The target was a carrier domain-containing protein from Actinomycetes.

Target sequence: MWDESFGELLRKHLPLLESGDELTPDLSLRDFGLDSMGMVSLLSSLEDMYGVRFVDDALNDDNFATPETLWNALAAMR

Starting nanobody, numbered sequentially rather than by an antibody scheme: QVQLQESGGGLVQAGGSLRLSCAASGSTFSISIGGWYRQAPGKQREFVAISYRDLKKYAGSVKGRFTISRDNAKNTVYLQMNSLEPEDTAVYYCNVEIANVQYWGQGTQVTVSA

Backbone model:
Amino acid sequence: MWDESFGELLRKHLPLLESGDELTPDLSLRDFGLDSMGMVSLLSSLEDMYGVRFVDDALNDDNFATPETLWNALAAMR
Amino acid sequence: QVQLQESGGGLVQAGGSLRLSCAASGSTFSISIGGWYRQAPGKQREFVAISYRDLKKYAGSVKGRFTISRDNAKNTVYLQMNSLEPEDTAVYYCNVEIANVQYWGQGTQVTVSA
Repeated sequence: MWDESFGELLRKHLPLLESGDELTPDLSLRDFGLDSMGMVSLLSSLEDMYGVRFVDDALNDDNFATPETLWNALAAMR
Repeated sequence: QVQLQESGGGLVQAGGSLRLSCAASGSTFSISIGGWYRQAPGKQREFVAISYRDLKKYAGSVKGRFTISRDNAKNTVYLQMNSLEPEDTAVYYCNVEIANVQYWGQGTQVTVSA
């Protein structure tokens, strides 16, 4: 499961997720407001926060589908 | 003050090609994120392509036909559009991020005739 910093960062990029809503592992990031510019901004912030660098086709719909898929993609690079 | 100059639009026959340019001036910083969006009459604006460093993403409808690129020395983002179809007819907007601030171009018309 992801740490608190990851969850807080993710919420900042989900404008349609209300403060009382649960950030579940299978929540659709796109349905809650993550667009393509948001994906890039979120990716950049994750690089800074975790000291990693995404490469190749990391900006893809599968990686950015849910909090769990994004966390797994990040974890695979650490 | 940052200014965006879009160019390269126009009228082209189906199957043809166009290259859109979006040049940023008025800043000492380079474009960090470059992207293209489009809006056809009566439709919502839709994502076309985005570039961040060596990472790129395309809308499914243009993948394989359009290529986003940029020239940091000219602080310019490009969209190479090949195999154009009438459905690609729209106003194309560049959207860039420079020094953590986002800017939108005024749009350039692309019309693809049958």

All structures and changes in binding described here were predicted by computation, and none was measured.

Round 1 introduced R53H, L55H and Q102M into the binder, and the variant underperformed the starting sequence in silico. In CDR2, the binder's R53 had formed a salt bridge with target E47 and a hydrogen bond to the backbone of target F54, while lying against the target's own R53 despite their like charges. The shorter, mostly neutral histidine only grazed E47. H55 kept the leucine's contacts with target L43, F54, V55 and L59 and added a hydrogen bond to the F54 backbone, while M102 in CDR3 met target M37 as the glutamine had. The lost salt bridge was a plausible cost.

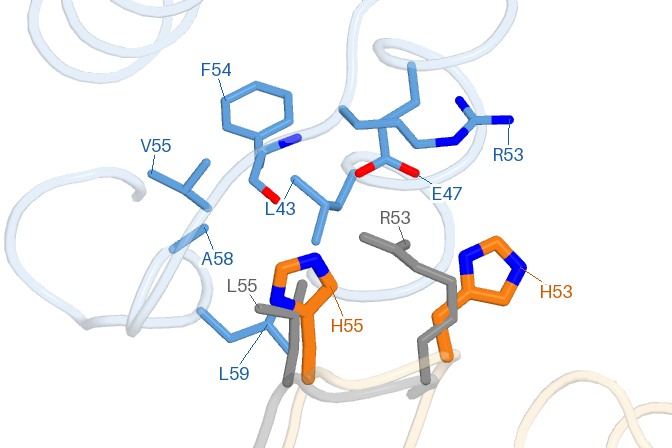
L55H and R53H near target L43, E47, R53 and F54, with old side chains in gray, new ones in orange and target residues in blue. In every panel, a dashed line is a polar contact in that particular model; only those that persist from model to model count as bonds in the text.

Round 2 combined L55P, K57L and E97F, which underperformed badly in silico. The complex could not be modelled reliably, so only the old contacts offered clues. Proline, which constrains the backbone, replaced a leucine that had rested on a hydrophobic patch, and leucine could not reproduce the salt bridge from K57 to target D61. E97 had only brushed target S41.

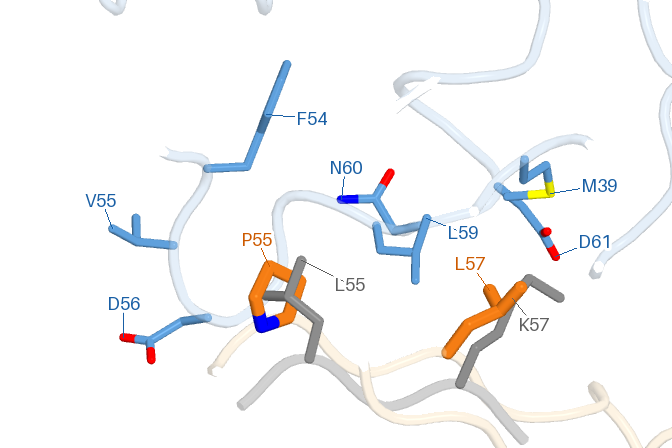
L55P and K57L with target M39, F54, V55, L59 and D61.

With K57Y and V101T, round 3 outperformed the starting sequence in silico and became the parent sequence. The lysine had touched target M39 and L59 and paired with D61. Tyrosine gave up the charge but lay against S36, M39, L59, N60 and D61, and hydrogen-bonded to target R30 and D61. A broad ring with a polar tip seemed well suited to this mix of nonpolar and charged neighbours. The binder's framework Y37 also gained a hydrogen bond to target S36. Position 101 stayed clear of the target, making K57Y the likelier contributor, though it was not tested alone.

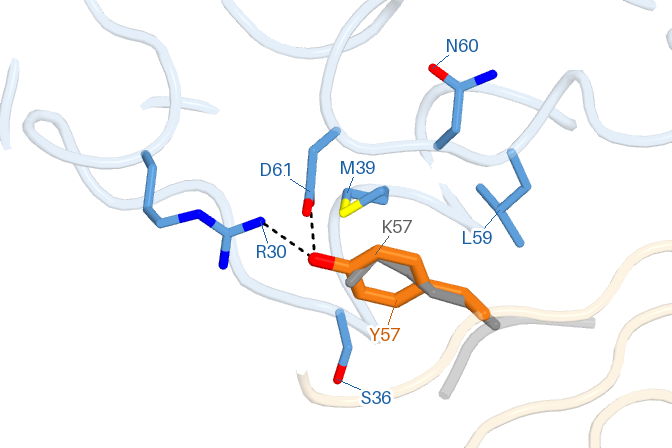
K57Y among target R30, S36, M39, L59, N60 and D61.

In round 4, I50V and Q102I underperformed the parent sequence by a wide margin in silico. I50 in CDR2 had covered M37 and V40 on a target helix, whereas valine, one carbon smaller, reached only V40. Position 102 lost its faint contact with M37, and the bond from binder Y37 to target S36 disappeared. Both mutations withdrew from M37, suggesting that covering this methionine mattered.

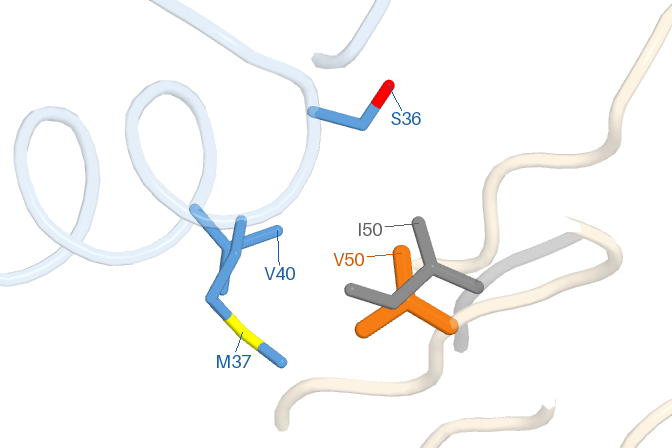
I50V beside target S36, M37 and V40.

Y52L and Y57W followed in round 5 and greatly underperformed in silico. Y52 in CDR2 had spanned target V40, L43 and S44, but leucine retained only V40. Tryptophan at 57 lay against target R30, S36, M39 and L59, yet lost the hydrogen bonds to R30 and D61 and the contact with N60. A new contact between binder L55 and target D56 did not compensate. Hydrophobic bulk alone appeared to be a poor substitute for these tyrosines.

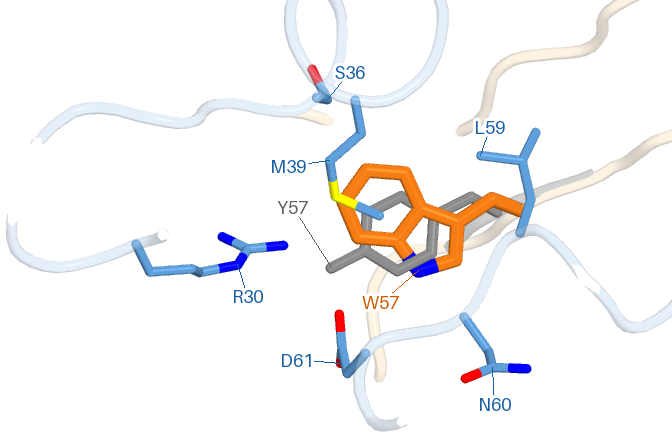
Y57W with target R30, S36, M39, L59, N60 and D61.

Round 6 paired L55V with Y57L and also underperformed severely in silico, yielding no dependable model of the complex. Valine has less reach than the leucine that had stretched from target L43 to L59, and leucine at 57 had no hydroxyl to offer R30 or D61. Shrinking both side chains may have removed too much of the CDR2 contact surface.

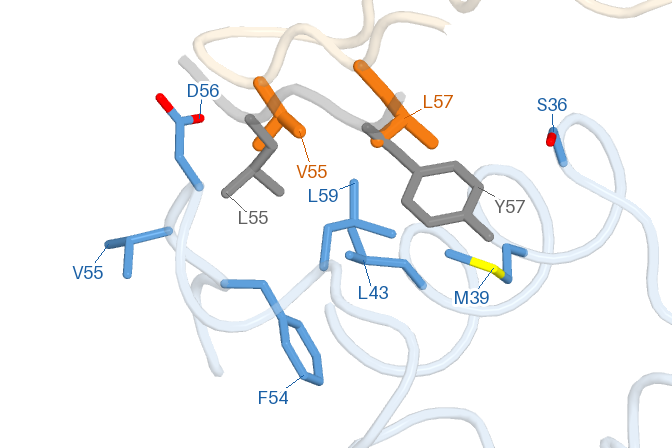
Y57L and L55V near target M39, L43, F54, V55 and L59.

The round 7 variant, carrying L55I and Y57K, underperformed the parent sequence in silico. Although isoleucine is an isomer of leucine, it branches closer to the backbone, and here it left target L43, F54, V55 and L59 for D56. The restored lysine recovered its salt bridge to D61 but otherwise touched only L59. Elsewhere, binder I33 met target S41, Y52 met E47, and Y37 switched its hydrogen bond from S36 to the M37 backbone, suggesting that the whole binder had shifted.

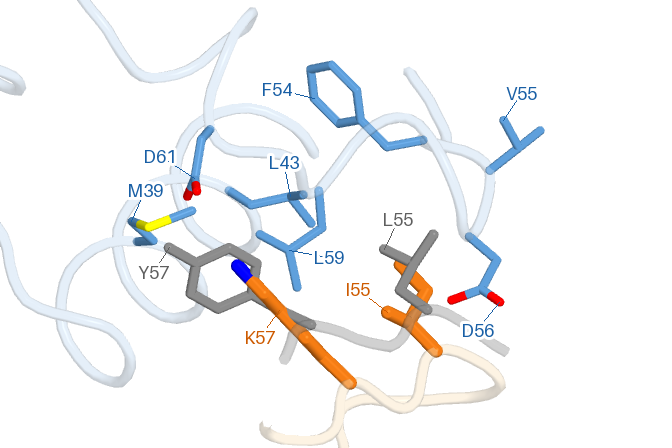
Y57K and L55I with target L43, F54, V55, D56, L59 and D61.

Round 8 tested I50T and Y57R, which together underperformed in silico. The smaller, polar threonine made only glancing contact with target M37 and V40. Arginine formed a salt bridge with D61 but kept none of the ring's packing. Binder I33, Y37 and Y52 rearranged as in round 7, and the unmutated L55 lost target F54 and V55. Pairing with D61 was apparently not enough to offset these losses.

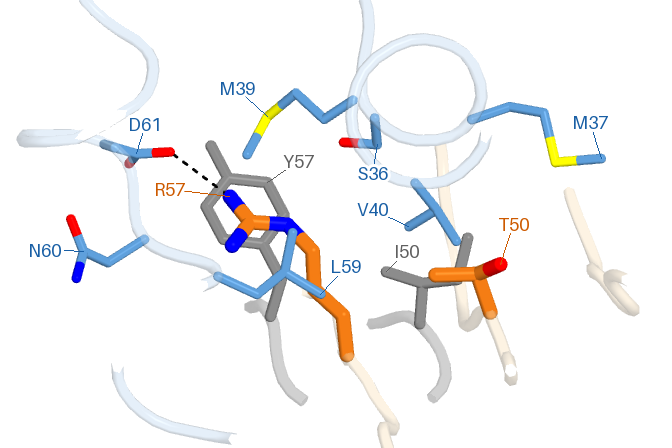
Y57R and I50T near target M37, M39, V40, L59 and D61.

Round 9 brought T28S, Y57F and E97L, and underperformed the parent sequence in silico. Positions 28 and 97 did not engage the target before or after. Phenylalanine preserved the ring's contacts with target S36, M39, L59, N60 and D61, but without a hydroxyl it could not hydrogen-bond to R30 or D61. Although other mutations came along, this was the clearest hint that the hydroxyl itself contributed to predicted binding.

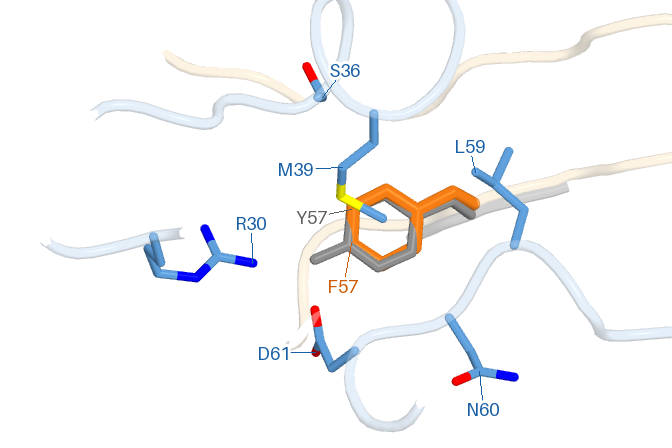
Y57F among target R30, S36, M39, L59, N60 and D61.

S30G, L55I and Y57R made up round 10, which underperformed in silico. Binder position 30, in CDR1, remained away from the target. Isoleucine at 55 again traded the hydrophobic patch for target D56, while arginine engaged only L59, including a hydrogen bond to its backbone. Binder I33 and E97 reached target S41 and Y52 reached E47, but Y37 lost its bond to S36. As in round 7, new contacts elsewhere did not seem to replace those of L55 and Y57.

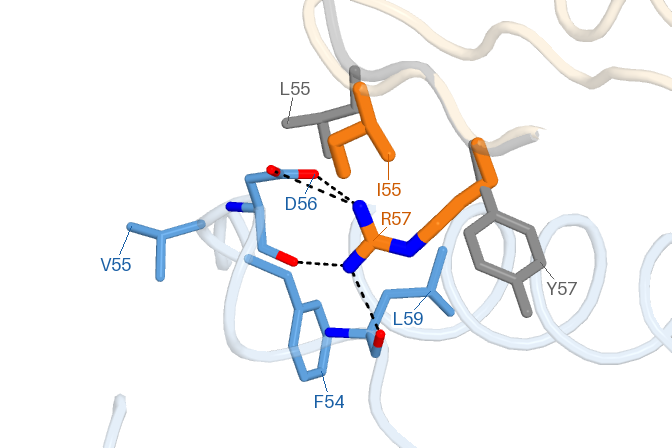
Y57R and L55I near target F54, V55, D56 and L59, with the old binder laid onto the new pose.

In round 11, S30G with I33V outperformed the parent sequence in silico, and both were carried forward. Valine at 33 in CDR1 touched target V40 just as isoleucine had, and G30 stayed out of contact. Binder I50 gained a contact with target S36. A smaller side chain or a more flexible loop may have let the binder settle closer, but the contacts did not clearly explain the gain.

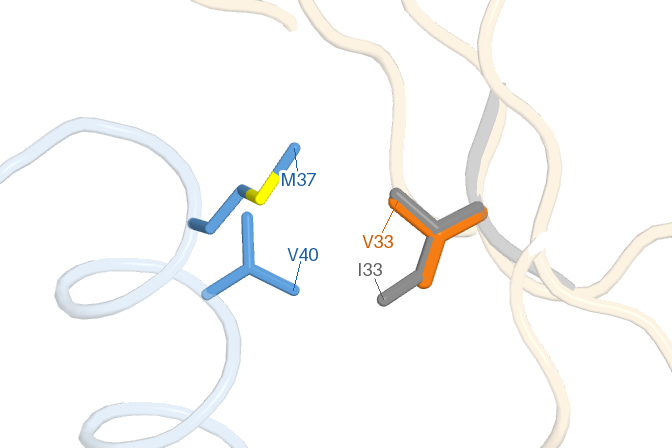
I33V beside target M37 and V40.

Round 12 combined Y52F, L55F and Q102N and underperformed the new parent sequence in silico. F52 kept target V40 but lost L43 and S44. The larger F55 retained L43, F54 and L59, exchanging V55 for target D57 and A58, and N102 fell away from M37. Binder V33 and I50 both lost target V40, and the two R53 side chains no longer packed together. The ring at 55 may have pushed its neighbours off the helix, though the missing hydroxyl at 52 could also have been responsible.

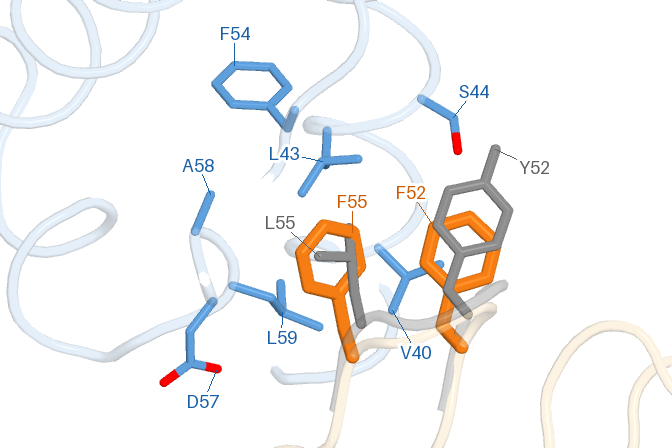
L55F and Y52F with target V40, L43, S44, F54, D57, A58 and L59.

With D54V and Y57F, round 13 underperformed heavily in silico, and the binder's position on the target was uncertain. Y57F had been less damaging in round 9, which cast suspicion on D54V or on the combination. Binder D54 had only skimmed target D56, so contacts explained little. The aspartate may instead have supported the turn in CDR2, a role that valine generally fills poorly.

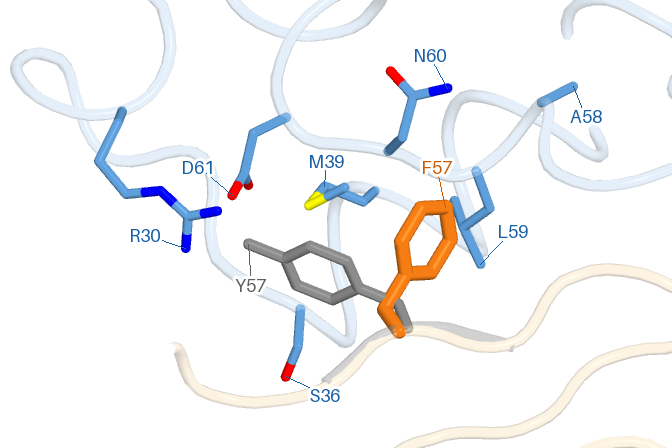
Y57F near target R30, M39, L59 and D61, with the variant laid onto the earlier design's pose.

Round 14 introduced R53S, L55K and Y57K, and the result was a large underperformance in silico with no trustworthy binding pose. Serine could not replace the arginine's salt bridge to target E47, lysine at 55 brought a charge to a position that had faced hydrophobic residues, and lysine at 57 removed the ring. Any of these could have contributed.

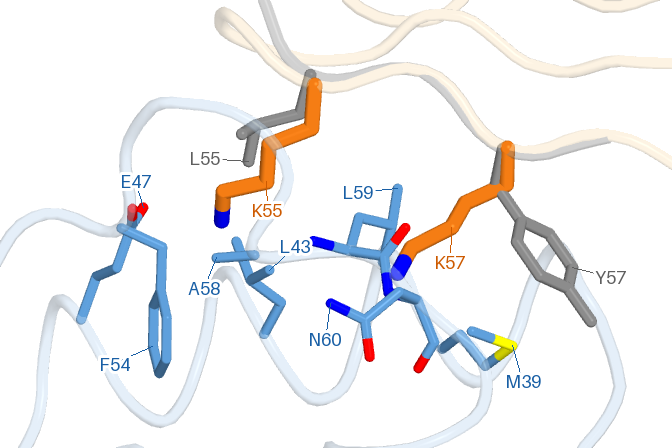
Y57K and L55K near target M39, L43, F54 and L59, with the variant laid onto the earlier design's pose.

The CDR3 mutations E97L, A99G and Q102H of round 15 outperformed the parent sequence in silico, and this variant took its place. Glutamine at 102 had only grazed target M37, whereas histidine rested against it, and flat rings often pair well with methionine. Binder I50 also picked up M37, while Y57 lost target S36. Positions 97 and 99 made no lasting contact. Better coverage of M37 was a reasonable explanation, although indirect effects on the loop could not be excluded.

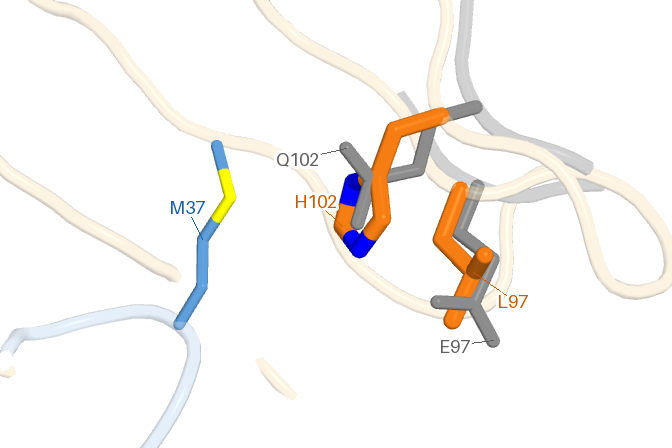
Q102H and E97L with target M37.

In round 16, Y52T and H102M underperformed the updated parent sequence sharply in silico, and no reliable complex emerged. Threonine kept a hydroxyl but was probably too short to span target V40, L43 and S44 as tyrosine had. Methionine at 102 had still reached target M37 in round 1, so Y52T seemed the likelier cause.

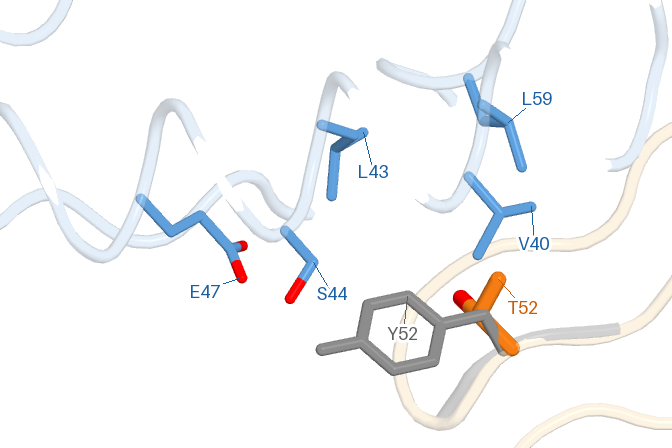
Y52T near target V40, L43, S44 and E47, with the variant laid onto the earlier design's pose.

Round 17 tried L55M and Y57L, and underperformed in silico. Methionine held target L43 and L59 but released F54 and V55. Leucine at 57 kept M39, L59 and N60 while losing R30 and D61, and binder Y52 lost target S44. Both replacements preserved nonpolar character, but each covered only part of its site.

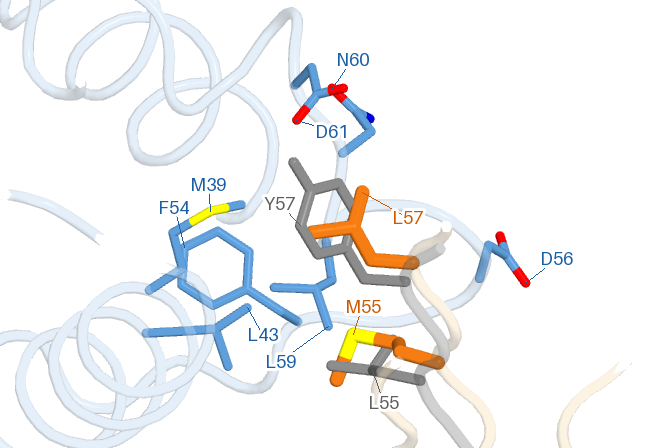
Y57L and L55M with target M39, L43, F54, L59, N60 and D61.

Y52I and L55Y, in round 18, underperformed the parent sequence by a large margin in silico, leaving the binding pose unresolved. Isoleucine lacked the ring that had lain along target V40, L43 and S44, while tyrosine added bulk and polarity where leucine had fitted between L43 and L59. The pair probably underfilled one site and crowded the other.

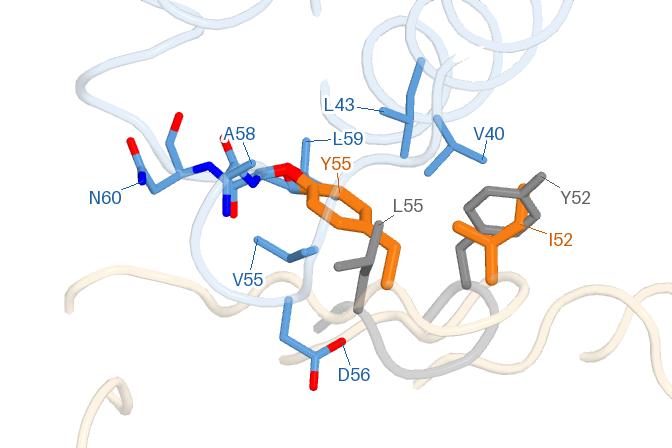
L55Y and Y52I near target V40, L43, V55 and L59.

The best design overall came from round 15 and carried S30G, I33V, K57Y, E97L, A99G, V101T and Q102H. It far outperformed the starting nanobody in silico, and its interface was predicted with confidence.

Final sequence: QVQLQESGGGLVQAGGSLRLSCAASGSTFGISVGGWYRQAPGKQREFVAISYRDLKYYAGSVKGRFTISRDNAKNTVYLQMNSLEPEDTAVYYCNVLIGNTHYWGQGTQVTVSA

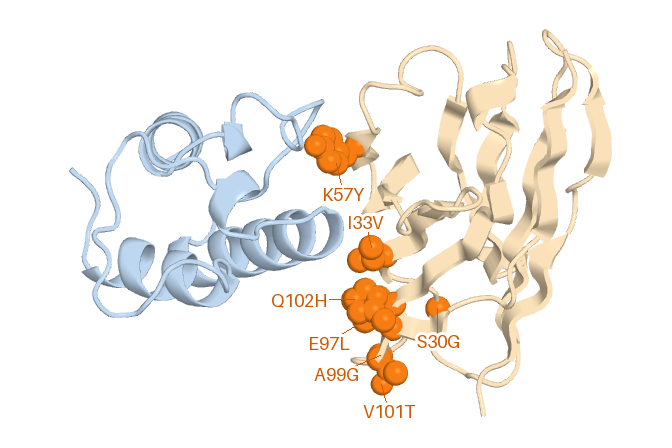
The whole final complex, with the target in pale blue, the binder in pale orange and side chains that differ from the start as orange spheres.

For this target, the predictions favored a binder whose CDR2 carried most of the interface. They favored tyrosine at 57, with its ring against target M39 and L59 and its hydroxyl available to R30 and D61, and leucine at 55 on the patch formed by L43, F54, V55 and L59. Tyrosine at 52 suited target V40, L43 and S44, and arginine at 53 supplied a partner for E47 and the F54 backbone. Around target S36, M37 and V40, the preferred arrangement was isoleucine at 50, valine at 33 and histidine at 102, supported by binder Y37, F47, N95 and W104.

The predictions disfavored variants that shortened position 50, replaced either CDR2 tyrosine, changed the shape or polarity of L55, or gave up R53 or D54. Because mutations always came in groups, these preferences remained inferences. The better designs kept positions 50 to 55 intact, offered both a ring and a hydroxyl at 57, and kept target M37 covered.